Target, the bacterial chaperone TorD, which assists maturation of the molybdoenzyme TorA: MLAVVPRVLGSLFYYPPHSVPALSAQQDLPSLAEYFSWANPVQIHTLCQALPEPQLEQFSLLFEGIGEMPAPPWGSVYLDPEQIVMGESTLAYRQFLQQHSIEVQLANHEPEDQFGLMLLALAHFLEQEQDSAALALLTDHLLPWADQYLQQLKSACSETDFYYGLAIIAECFLTQLKAHASDKSSFSHEGIVTEC

Starting design, an 82-residue minibinder: MSYDLRKVKYVLENIETEEQLNIFLERLRRYLRHLMRKDKEELKEKMKIYVDALREFGYDVDEEILFRFVKSDDLSIIKKKQ

Co-folded model of the target and the binder:
């Protein structure tokens, strides 16, 4: 099921590593290569098996938003001319979520365009079999900035960090999704759609 | 204003419950503890910035109180002026 990948990745980019959702996602990592048509599933399997333990201090520095961040995980930082949090692209994305009846109630008041949180929203649409909403999120709101973000994230991490390997996995996932999004007939919550 | 301070002020502006405050305070303490271990000059600079931000939103704090908060497990050290 396609939704498993963004559910696992989104949980790991959004929740602290010892939280219940992040621990559950870590348990699913070894089988992540099974849930999607990866370009190189052996590479994904190897990467997932080799990931070290995630560290709370590293998570905090990369994602929690206190202090200067080497790779800020919000879309408007990359999309808006002023490179600011809560810019016009954040408001457009919030409006998109509202149009699809998504009410975001976060105890931490995280902006909706946080990378992990957007992956969780993608997983939600796929789990609800809302393929056109999932495609719109991907093409209009996530993919326009994800490549630049993931490059900056990798540059901010040691090659031995959990989040470096996670960024590679996310990059591989989104590259393949981008290819499927270009072929509308193949994008589905079920994965590859073949038809006569 | 830096994107991190803009995000911090957005969160502070929207805190309505003690749970929301505690999540923010845990994150703030984690970051400042990291600086205490790794970069004491940056800690000095950030303490001033976050004291000012907290005061802007009505919290009864100065640098001494914030430093005590960083060393403590008691989140209630930071609270709004009554």
């Amino acid at each position: 099921m396609l939704a498993v990948v963004p559910r696992v990745l989104g949980s790991l980019f959004y929740y602290p590593p010892h939280s219940v959702p992040a621990l559950s996602a870590q348990q699913d990592l070894p089988s992540l290569a099974e849930y999607f048509s990866w370009a190189n599933p052996v590479q994904i399997h190897t990467l997932c098996q080799a990931l070290p333990e995630p560290q709370l201090e590293q998570f905090s520095l990369l994602f929690e938003g206190i202090g200067e961040m080497p790779a800020p995980p919000w879309g408007s930082v990359y999309l808006d001319p002023e490179q600011i949090v809560m810019g016009e692209s954040t408001l457009a994305y919030r409006q998109f979520l509202q149009q699809h009846s998504i009410e975001v109630q976060l105890a931490n008041h995280e902006p909706e365009d946080q990378f992990g949180l957007m992956l969780l929203a993608l997983a939600h649409f796929l789990e609800q079999e809302q393929d056109s909403a999932a495609l719109a999120l991907l093409t209009d709101h996530l993919l326009p900035w994800a490549d630049q973000y993931l490059q900056q994230l990798k540059s901010a991490c040691s090659e031995t960090d959990f989040y470096y390997g996670l960024a590679i996995i996310a990059e591989c996932f989104l590259t393949q999704l981008k290819a499927h999004a270009s072929d509308k007939s193949s994008f589905s919550h079920e994965g590859i759609v073949t038809e006569c | 204003m830096s994107y991190d301070l803009r995000k911090v002020k957005y969160v502070l502006e929207n805190i309505e419950t003690e749970e929301q405050l505690n999540i923010f305070l845990e994150r703030l303490r984690r970051y400042l503890r990291h600086l205490m271990r790794k970069d004491k000059e940056e800690l000095k600079e950030k303490m001033k910035i976050y004291v000012d931000a907290l005061r802007e939103f009505g919290y009864d704090v100065d640098e001494e109180i914030l430093f005590r908060f960083v060393k403590s497990d008691d989140l209630s050290i930071i609270k709004k002026k009554q």

The site combines a helical stretch of the target around E57 and L61, a loop carrying E64, I66 and E68, a hydrophobic patch around W74 and V85, and the loop from A107 to P111. The binder meets it mainly through helices 1 and 2.

All structures and outcomes here are computed, not measured. Each mutant is built from and compared with the reference, the best design so far, initially the starting design. Edits are always to the binder and carry forward only when a mutant becomes the reference.

Per the model, binding after R30->G falls far below the reference. In helix 2, R30 forms a salt bridge with target E64 and lies against L56. The mutant has no reliable placement on the target. Glycine removes both the charge and the side chain, and may also loosen the helix.

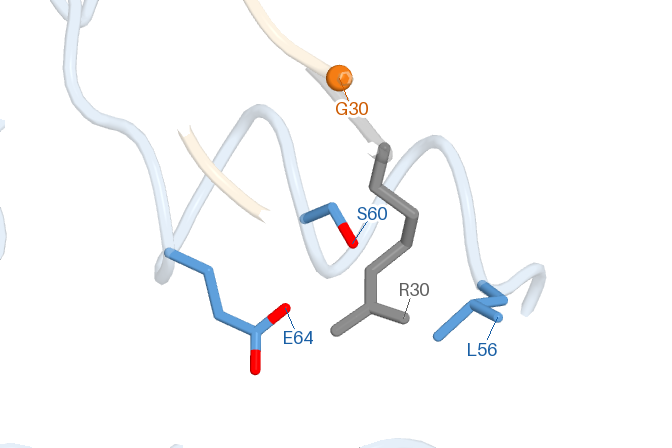
R30->G near target L56, S60 and E64, with the old side chain gray, the new residue orange and target residues blue. Dashes in these pictures mark polar contacts in a single prediction; a bond that most other predictions lack is treated as absent in the text.

Predicted affinity (R6->M, K46->L): a large decline from the reference. R6 in helix 1 touches target I84 and hydrogen-bonds to the V85 backbone, while K46 in helix 3 only grazes target E68. Methionine cannot replace arginine as a hydrogen-bond donor, but the mutant complex is too uncertain to show which edit matters.

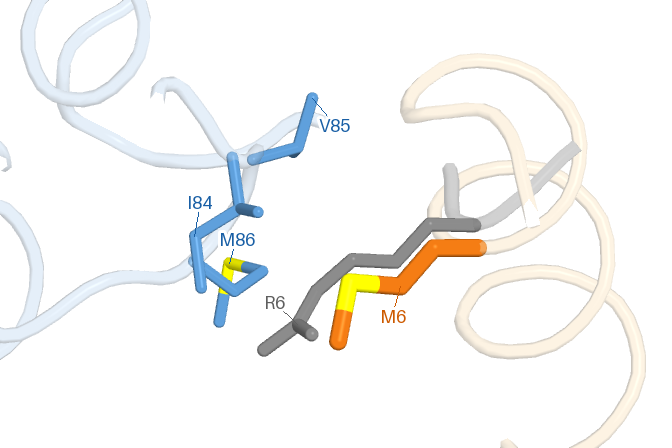
R6->M beside target I84, V85 and M86.

In simulations of the complex, the K7->R, K38->M mutant is predicted to bind less favorably than the reference. In helix 1, R7 keeps lysine's salt bridge to target E110 and its W74 contact, but trades V85, P111 and a hydrogen bond to the E64 backbone for G65. M38 in helix 2 just brushes target E57. Either edit could be responsible.

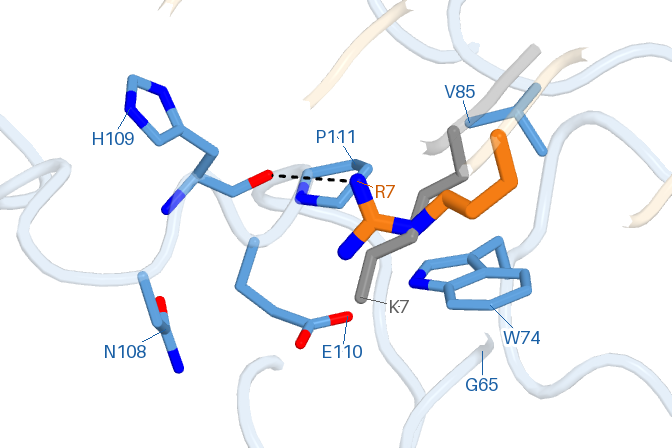
K7->R among target G65, W74, V85, E110 and P111.

Modelled binding moves downward from the reference after R6->S and V8->H. The short serine gives up arginine's hold on target I84 and V85. H8, also in helix 1, meets target I66 as valine does, though a polar ring may suit that hydrocarbon less well.

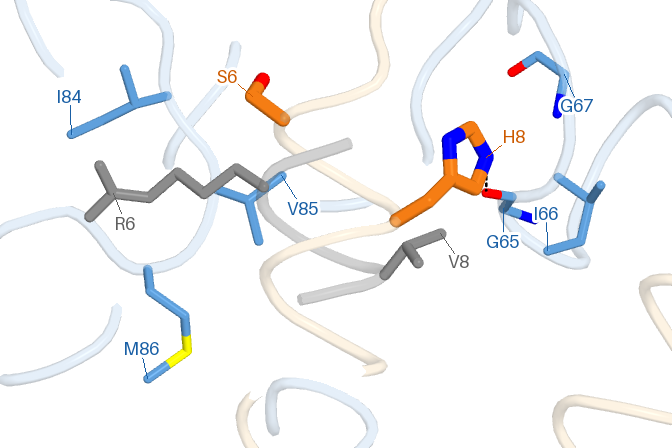
V8->H and R6->S with target I66, I84 and V85.

Predicted affinity (Y31->Q, Y50->L): a steep drop from the reference. Y31 in helix 2 covers target L61, I66 and G67, whereas Q31 hydrogen-bonds to target S60 and touches E64 through I66. In helix 3, L50 loses tyrosine's hydrogen bond to the target G67 backbone and scarcely reaches I66. The new polar contacts apparently cannot replace the aromatic cover.

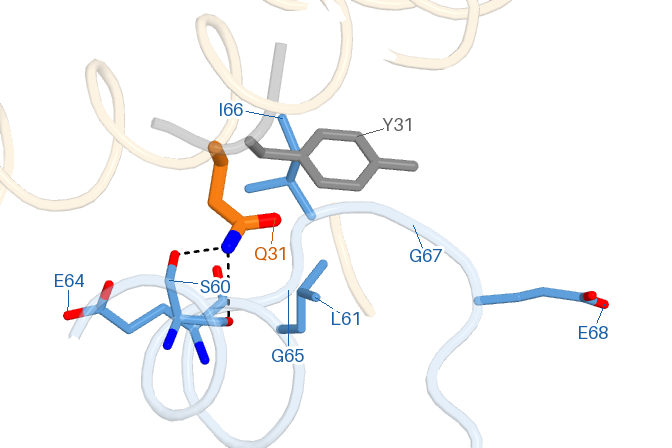
Y31->Q near target S60, L61, E64 and I66.

The Q20->V mutant is predicted to bind less favorably than the reference. Valine, in helix 2, still sits against target A107 and H109 and adds N108, but cannot make glutamine's hydrogen bond to H109. The bridge from binder K7 to target E110 also disappears. This suggests that H109 prefers a polar partner here.

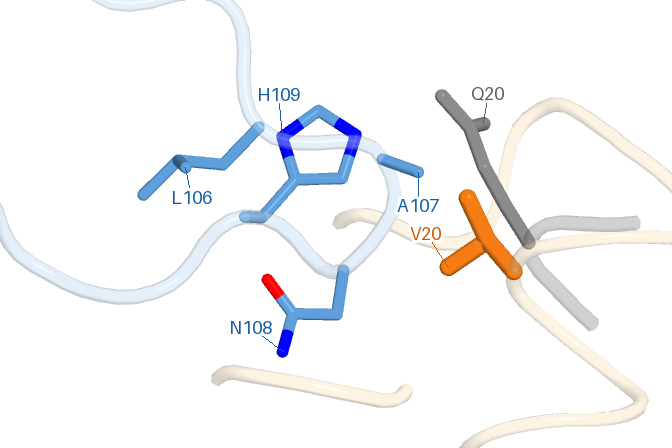
Q20->V beside target A107, N108 and H109.

Per the model, binding after K7->Y moves upward. Lysine's salt bridge with target E110 becomes a hydrogen bond, and the ring lies against G65, W74, E110 and P111. Aromatic packing plausibly outweighs the lost charge and the lost bond to the target E64 backbone. Binder Y10 also gains a hydrogen bond to target R94. This mutant becomes the reference.

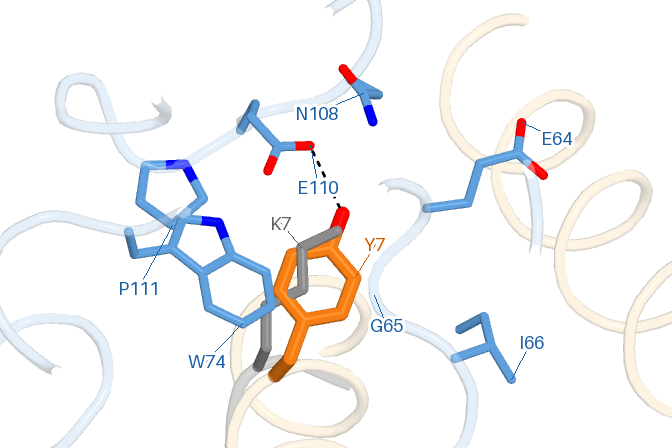
K7->Y among target G65, W74, E110 and P111.

Predicted affinity (N14->R, F24->W): a decline from the reference. Loop residue 14 keeps its backbone hydrogen bond and packing with target H109, and residue 24 in helix 2 still touches target I66. Only small packing changes appear elsewhere, so the contacts offer no clear explanation.

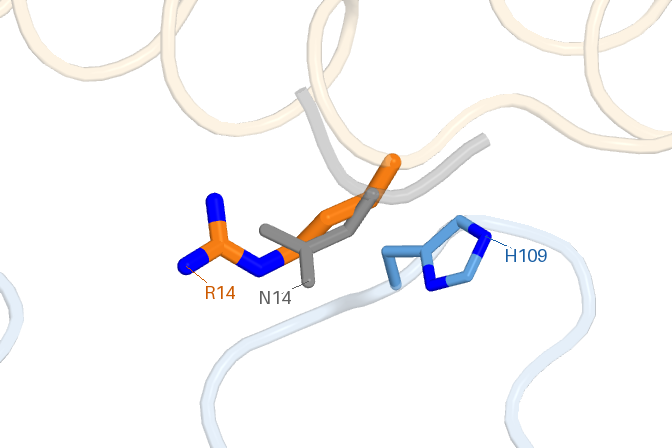
N14->R next to target H109.

From the simulated complex, the F24->Y, Y31->F mutant is expected to bind less favorably than the reference. One ring gains a hydroxyl and the other loses one, yet both still touch target I66, and F31 retains target L61 and G67. The contacts leave this result unexplained.

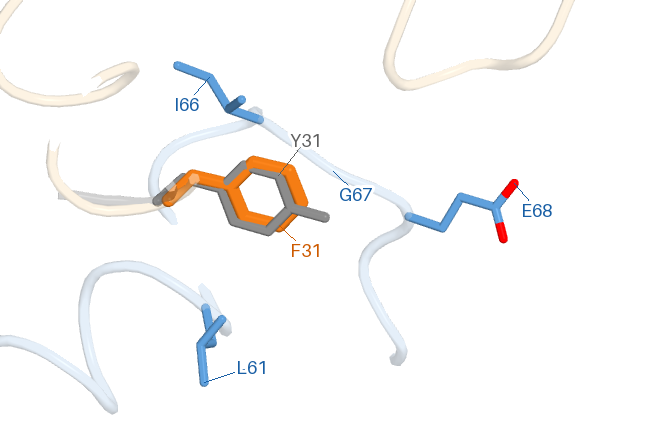
Y31->F with target L61, I66 and G67.

Computed binding after Y10->L and R30->I moves sharply down from the reference. In helix 1, L10 loses tyrosine's contacts with target P111 and R94 and only skims M86. I30 touches target E57 and S60 but cannot pair with E64. The missing salt bridge probably contributes, though its share is unknown.

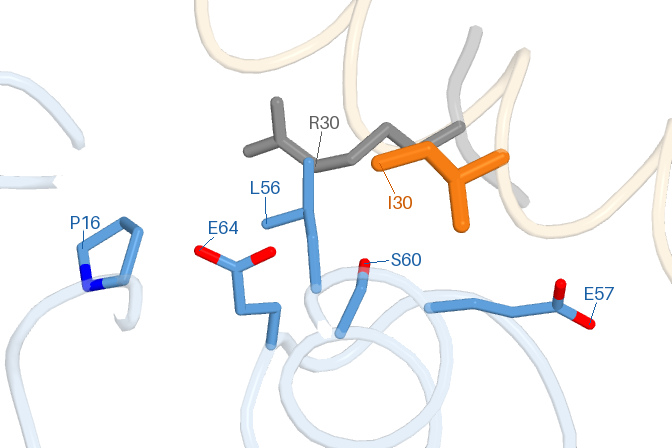
R30->I near target L56, E57, S60 and E64.

Predicted affinity (I23->L, R30->Y): far below the reference. I23 in helix 2 rests on target A107 and N108, and R30 bridges to target E64. The mutant yields no dependable complex. Tyrosine supplies bulk without charge, a likely liability, although the leucine may matter too.

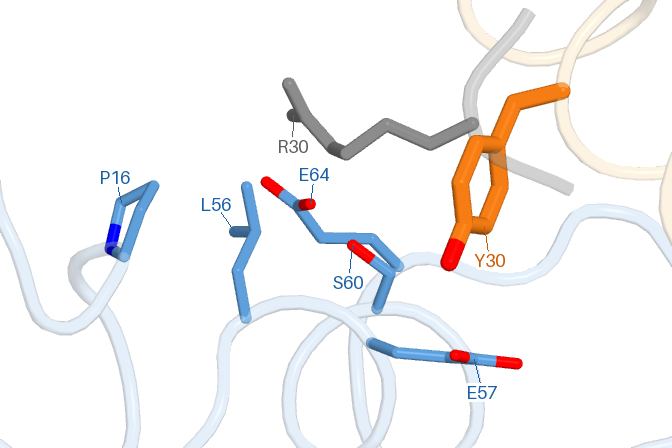
R30->Y near target L56, S60 and E64.

The R30->A mutant is predicted to bind far less favorably than the reference. Alanine strips away the side chain that reaches target L56, S60 and E64, and the binder's position becomes uncertain. Because alanine favors helices, the loss points to arginine's contacts more than to backbone flexibility.

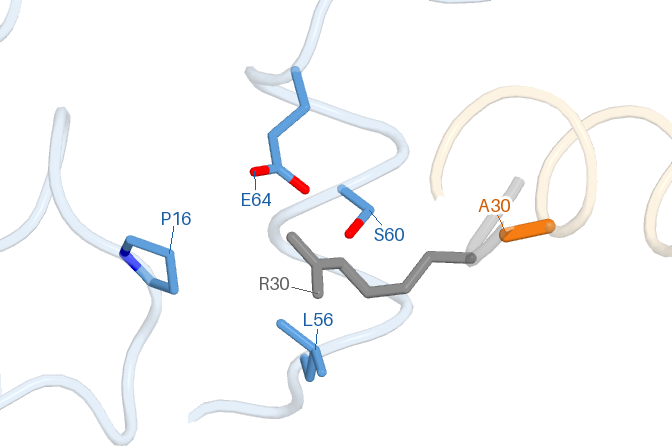
R30->A with target L56, S60 and E64.

Per the model, binding after D4->E and K46->I stays about level with the reference. The longer E4 in helix 1 touches target E68 as well as G67, while I46 drops lysine's faint E68 contact. A few contacts elsewhere lapse, including binder Y10 with target R94. Neither edit is kept.

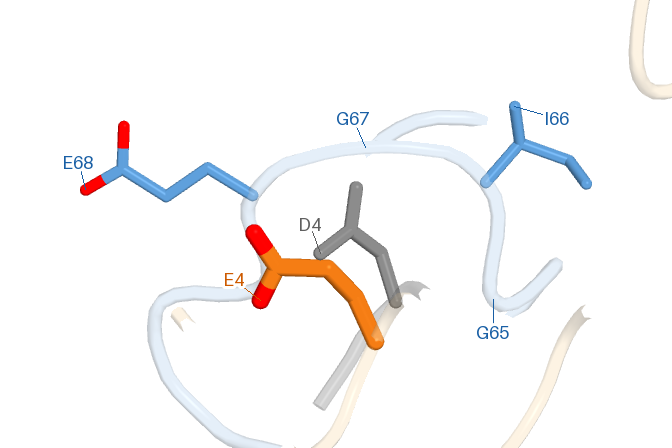
D4->E beside target G67 and E68.

Predicted affinity (Y3->F, D4->E): no real departure from the reference. F3 in helix 1 adds target W74 and V85 to tyrosine's P72 and V77. However, E4 puts negative charge near target E68, and binder Y7 loses its hydrogen bond to target E110. Gains and losses may cancel, and the reference stands.

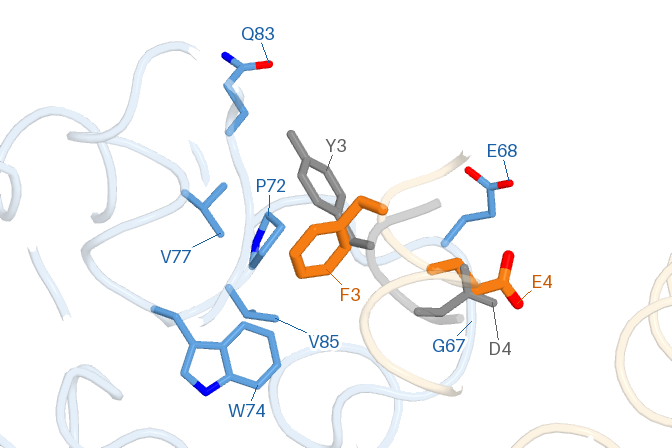
Y3->F and D4->E with target E68, P72, W74, V77 and V85.

In simulations of the complex, the D4->L, R30->E mutant is predicted to bind much less favorably than the reference. Leucine replaces the aspartate touching target G67, and glutamate reverses the charge facing target E64. Repulsion is a reasonable guess, but there is no trustworthy structure to check it against.

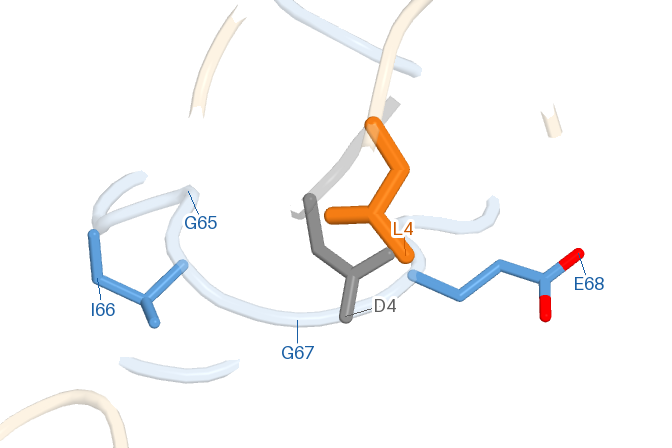
D4->L beside target I66, G67 and E68.

Modelled binding after Y3->N and D4->Y moves strongly upward. N3 leaves target P72 and V77 to lie against I84 and V85, hydrogen-bonding to the backbone of Q83 and V85. Y4 spreads across target I66, G67 and E68, where aspartate touches only G67. An amide matched to exposed backbone and a neutral ring on an acidic loop may both help, but their effects are not separated. This mutant becomes the reference.

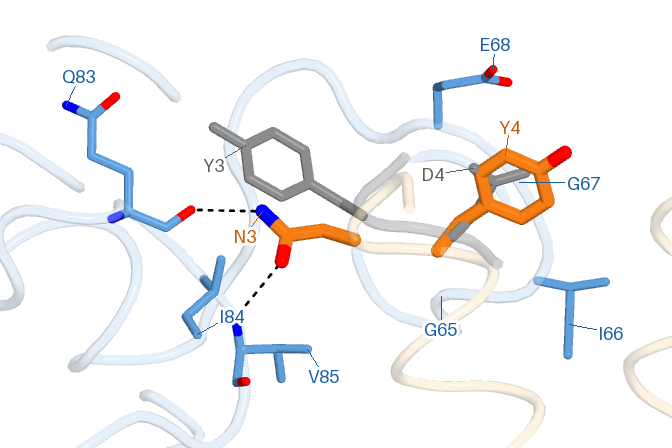
Y3->N and D4->Y with target I66 through E68 and Q83 through V85.

Predicted affinity (V11->H): essentially unchanged from the reference. V11 in helix 1 has no lasting target contact, whereas histidine touches target N108 and H109 and hydrogen-bonds to the N108 backbone. The cost of taking a polar ring out of water may offset these gains. The edit is not kept.

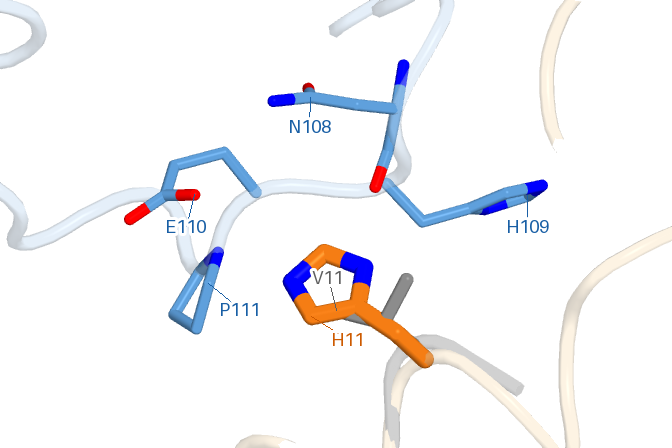
V11->H near target N108 and H109.

From the simulated complex, the Q20->E, K40->P mutant is expected to bind more favorably than the reference. E20 keeps the contact with target A107 and the hydrogen bond to H109, and now also lies against H109, whose ring may suit a carboxylate. Position 40 in helix 3 makes no persistent target contact before or after, though proline could affect the binder's shape. Neither edit can be credited alone, and both carry forward.

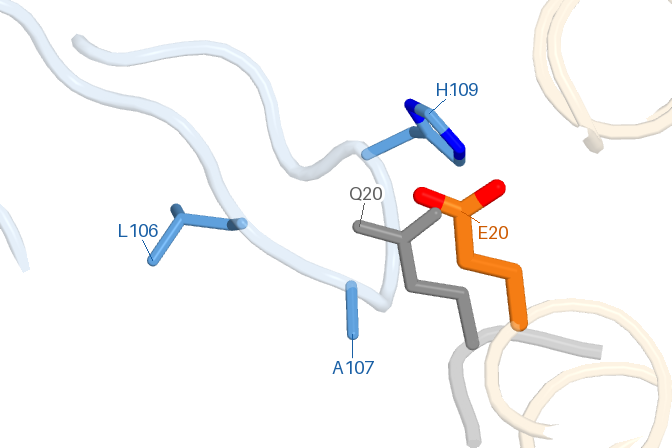
Q20->E beside target L106, A107 and H109.

The best design overall carries Y3->N, D4->Y, K7->Y, Q20->E and K40->P. It is predicted to bind far better than the start, with a confidently modelled interface.

Final sequence: MSNYLRYVKYVLENIETEEELNIFLERLRRYLRHLMRKDPEELKEKMKIYVDALREFGYDVDEEILFRFVKSDDLSIIKKKQ

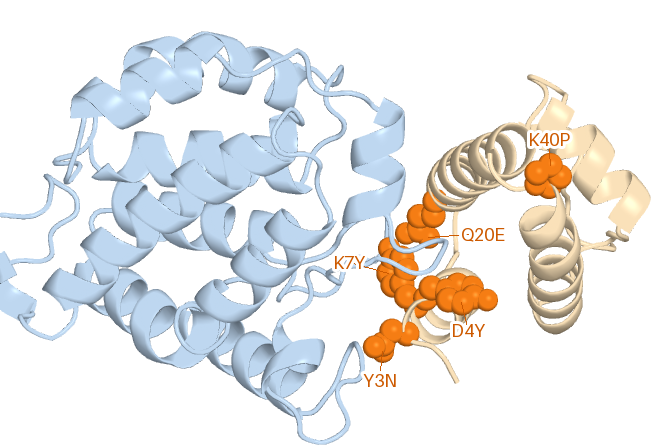
The final complex, with the target pale blue, the binder pale orange and side chains that differ from the start as orange spheres.

The predictions favor a binder that meets the target's acids with basic side chains from helix 2. The clearest case is R30, which joins R27 in pairing with target E64, while the unedited H34 and R37 engage target E57. Around target I66, they favor keeping the hydrophobic and aromatic cover of binder V8, F24, Y31 and Y50.

On helix 1, they favor tyrosine at 7 against target W74 and P111, and a small amide at 3 for the target backbone combined with an aromatic at 4 over target I66 through E68. Binder R6 and Y10 cover target I84 through M86, and position 20 does best with a polar side chain that hydrogen-bonds to target H109.

Above all, the predictions argue against replacing R30, since every mutant lacking it fares far worse. Replacing R6 or trimming the tyrosines at 10, 31 and 50 also looks costly, though that evidence comes from paired edits. Extra contacts alone, as at position 11, need not improve predicted binding.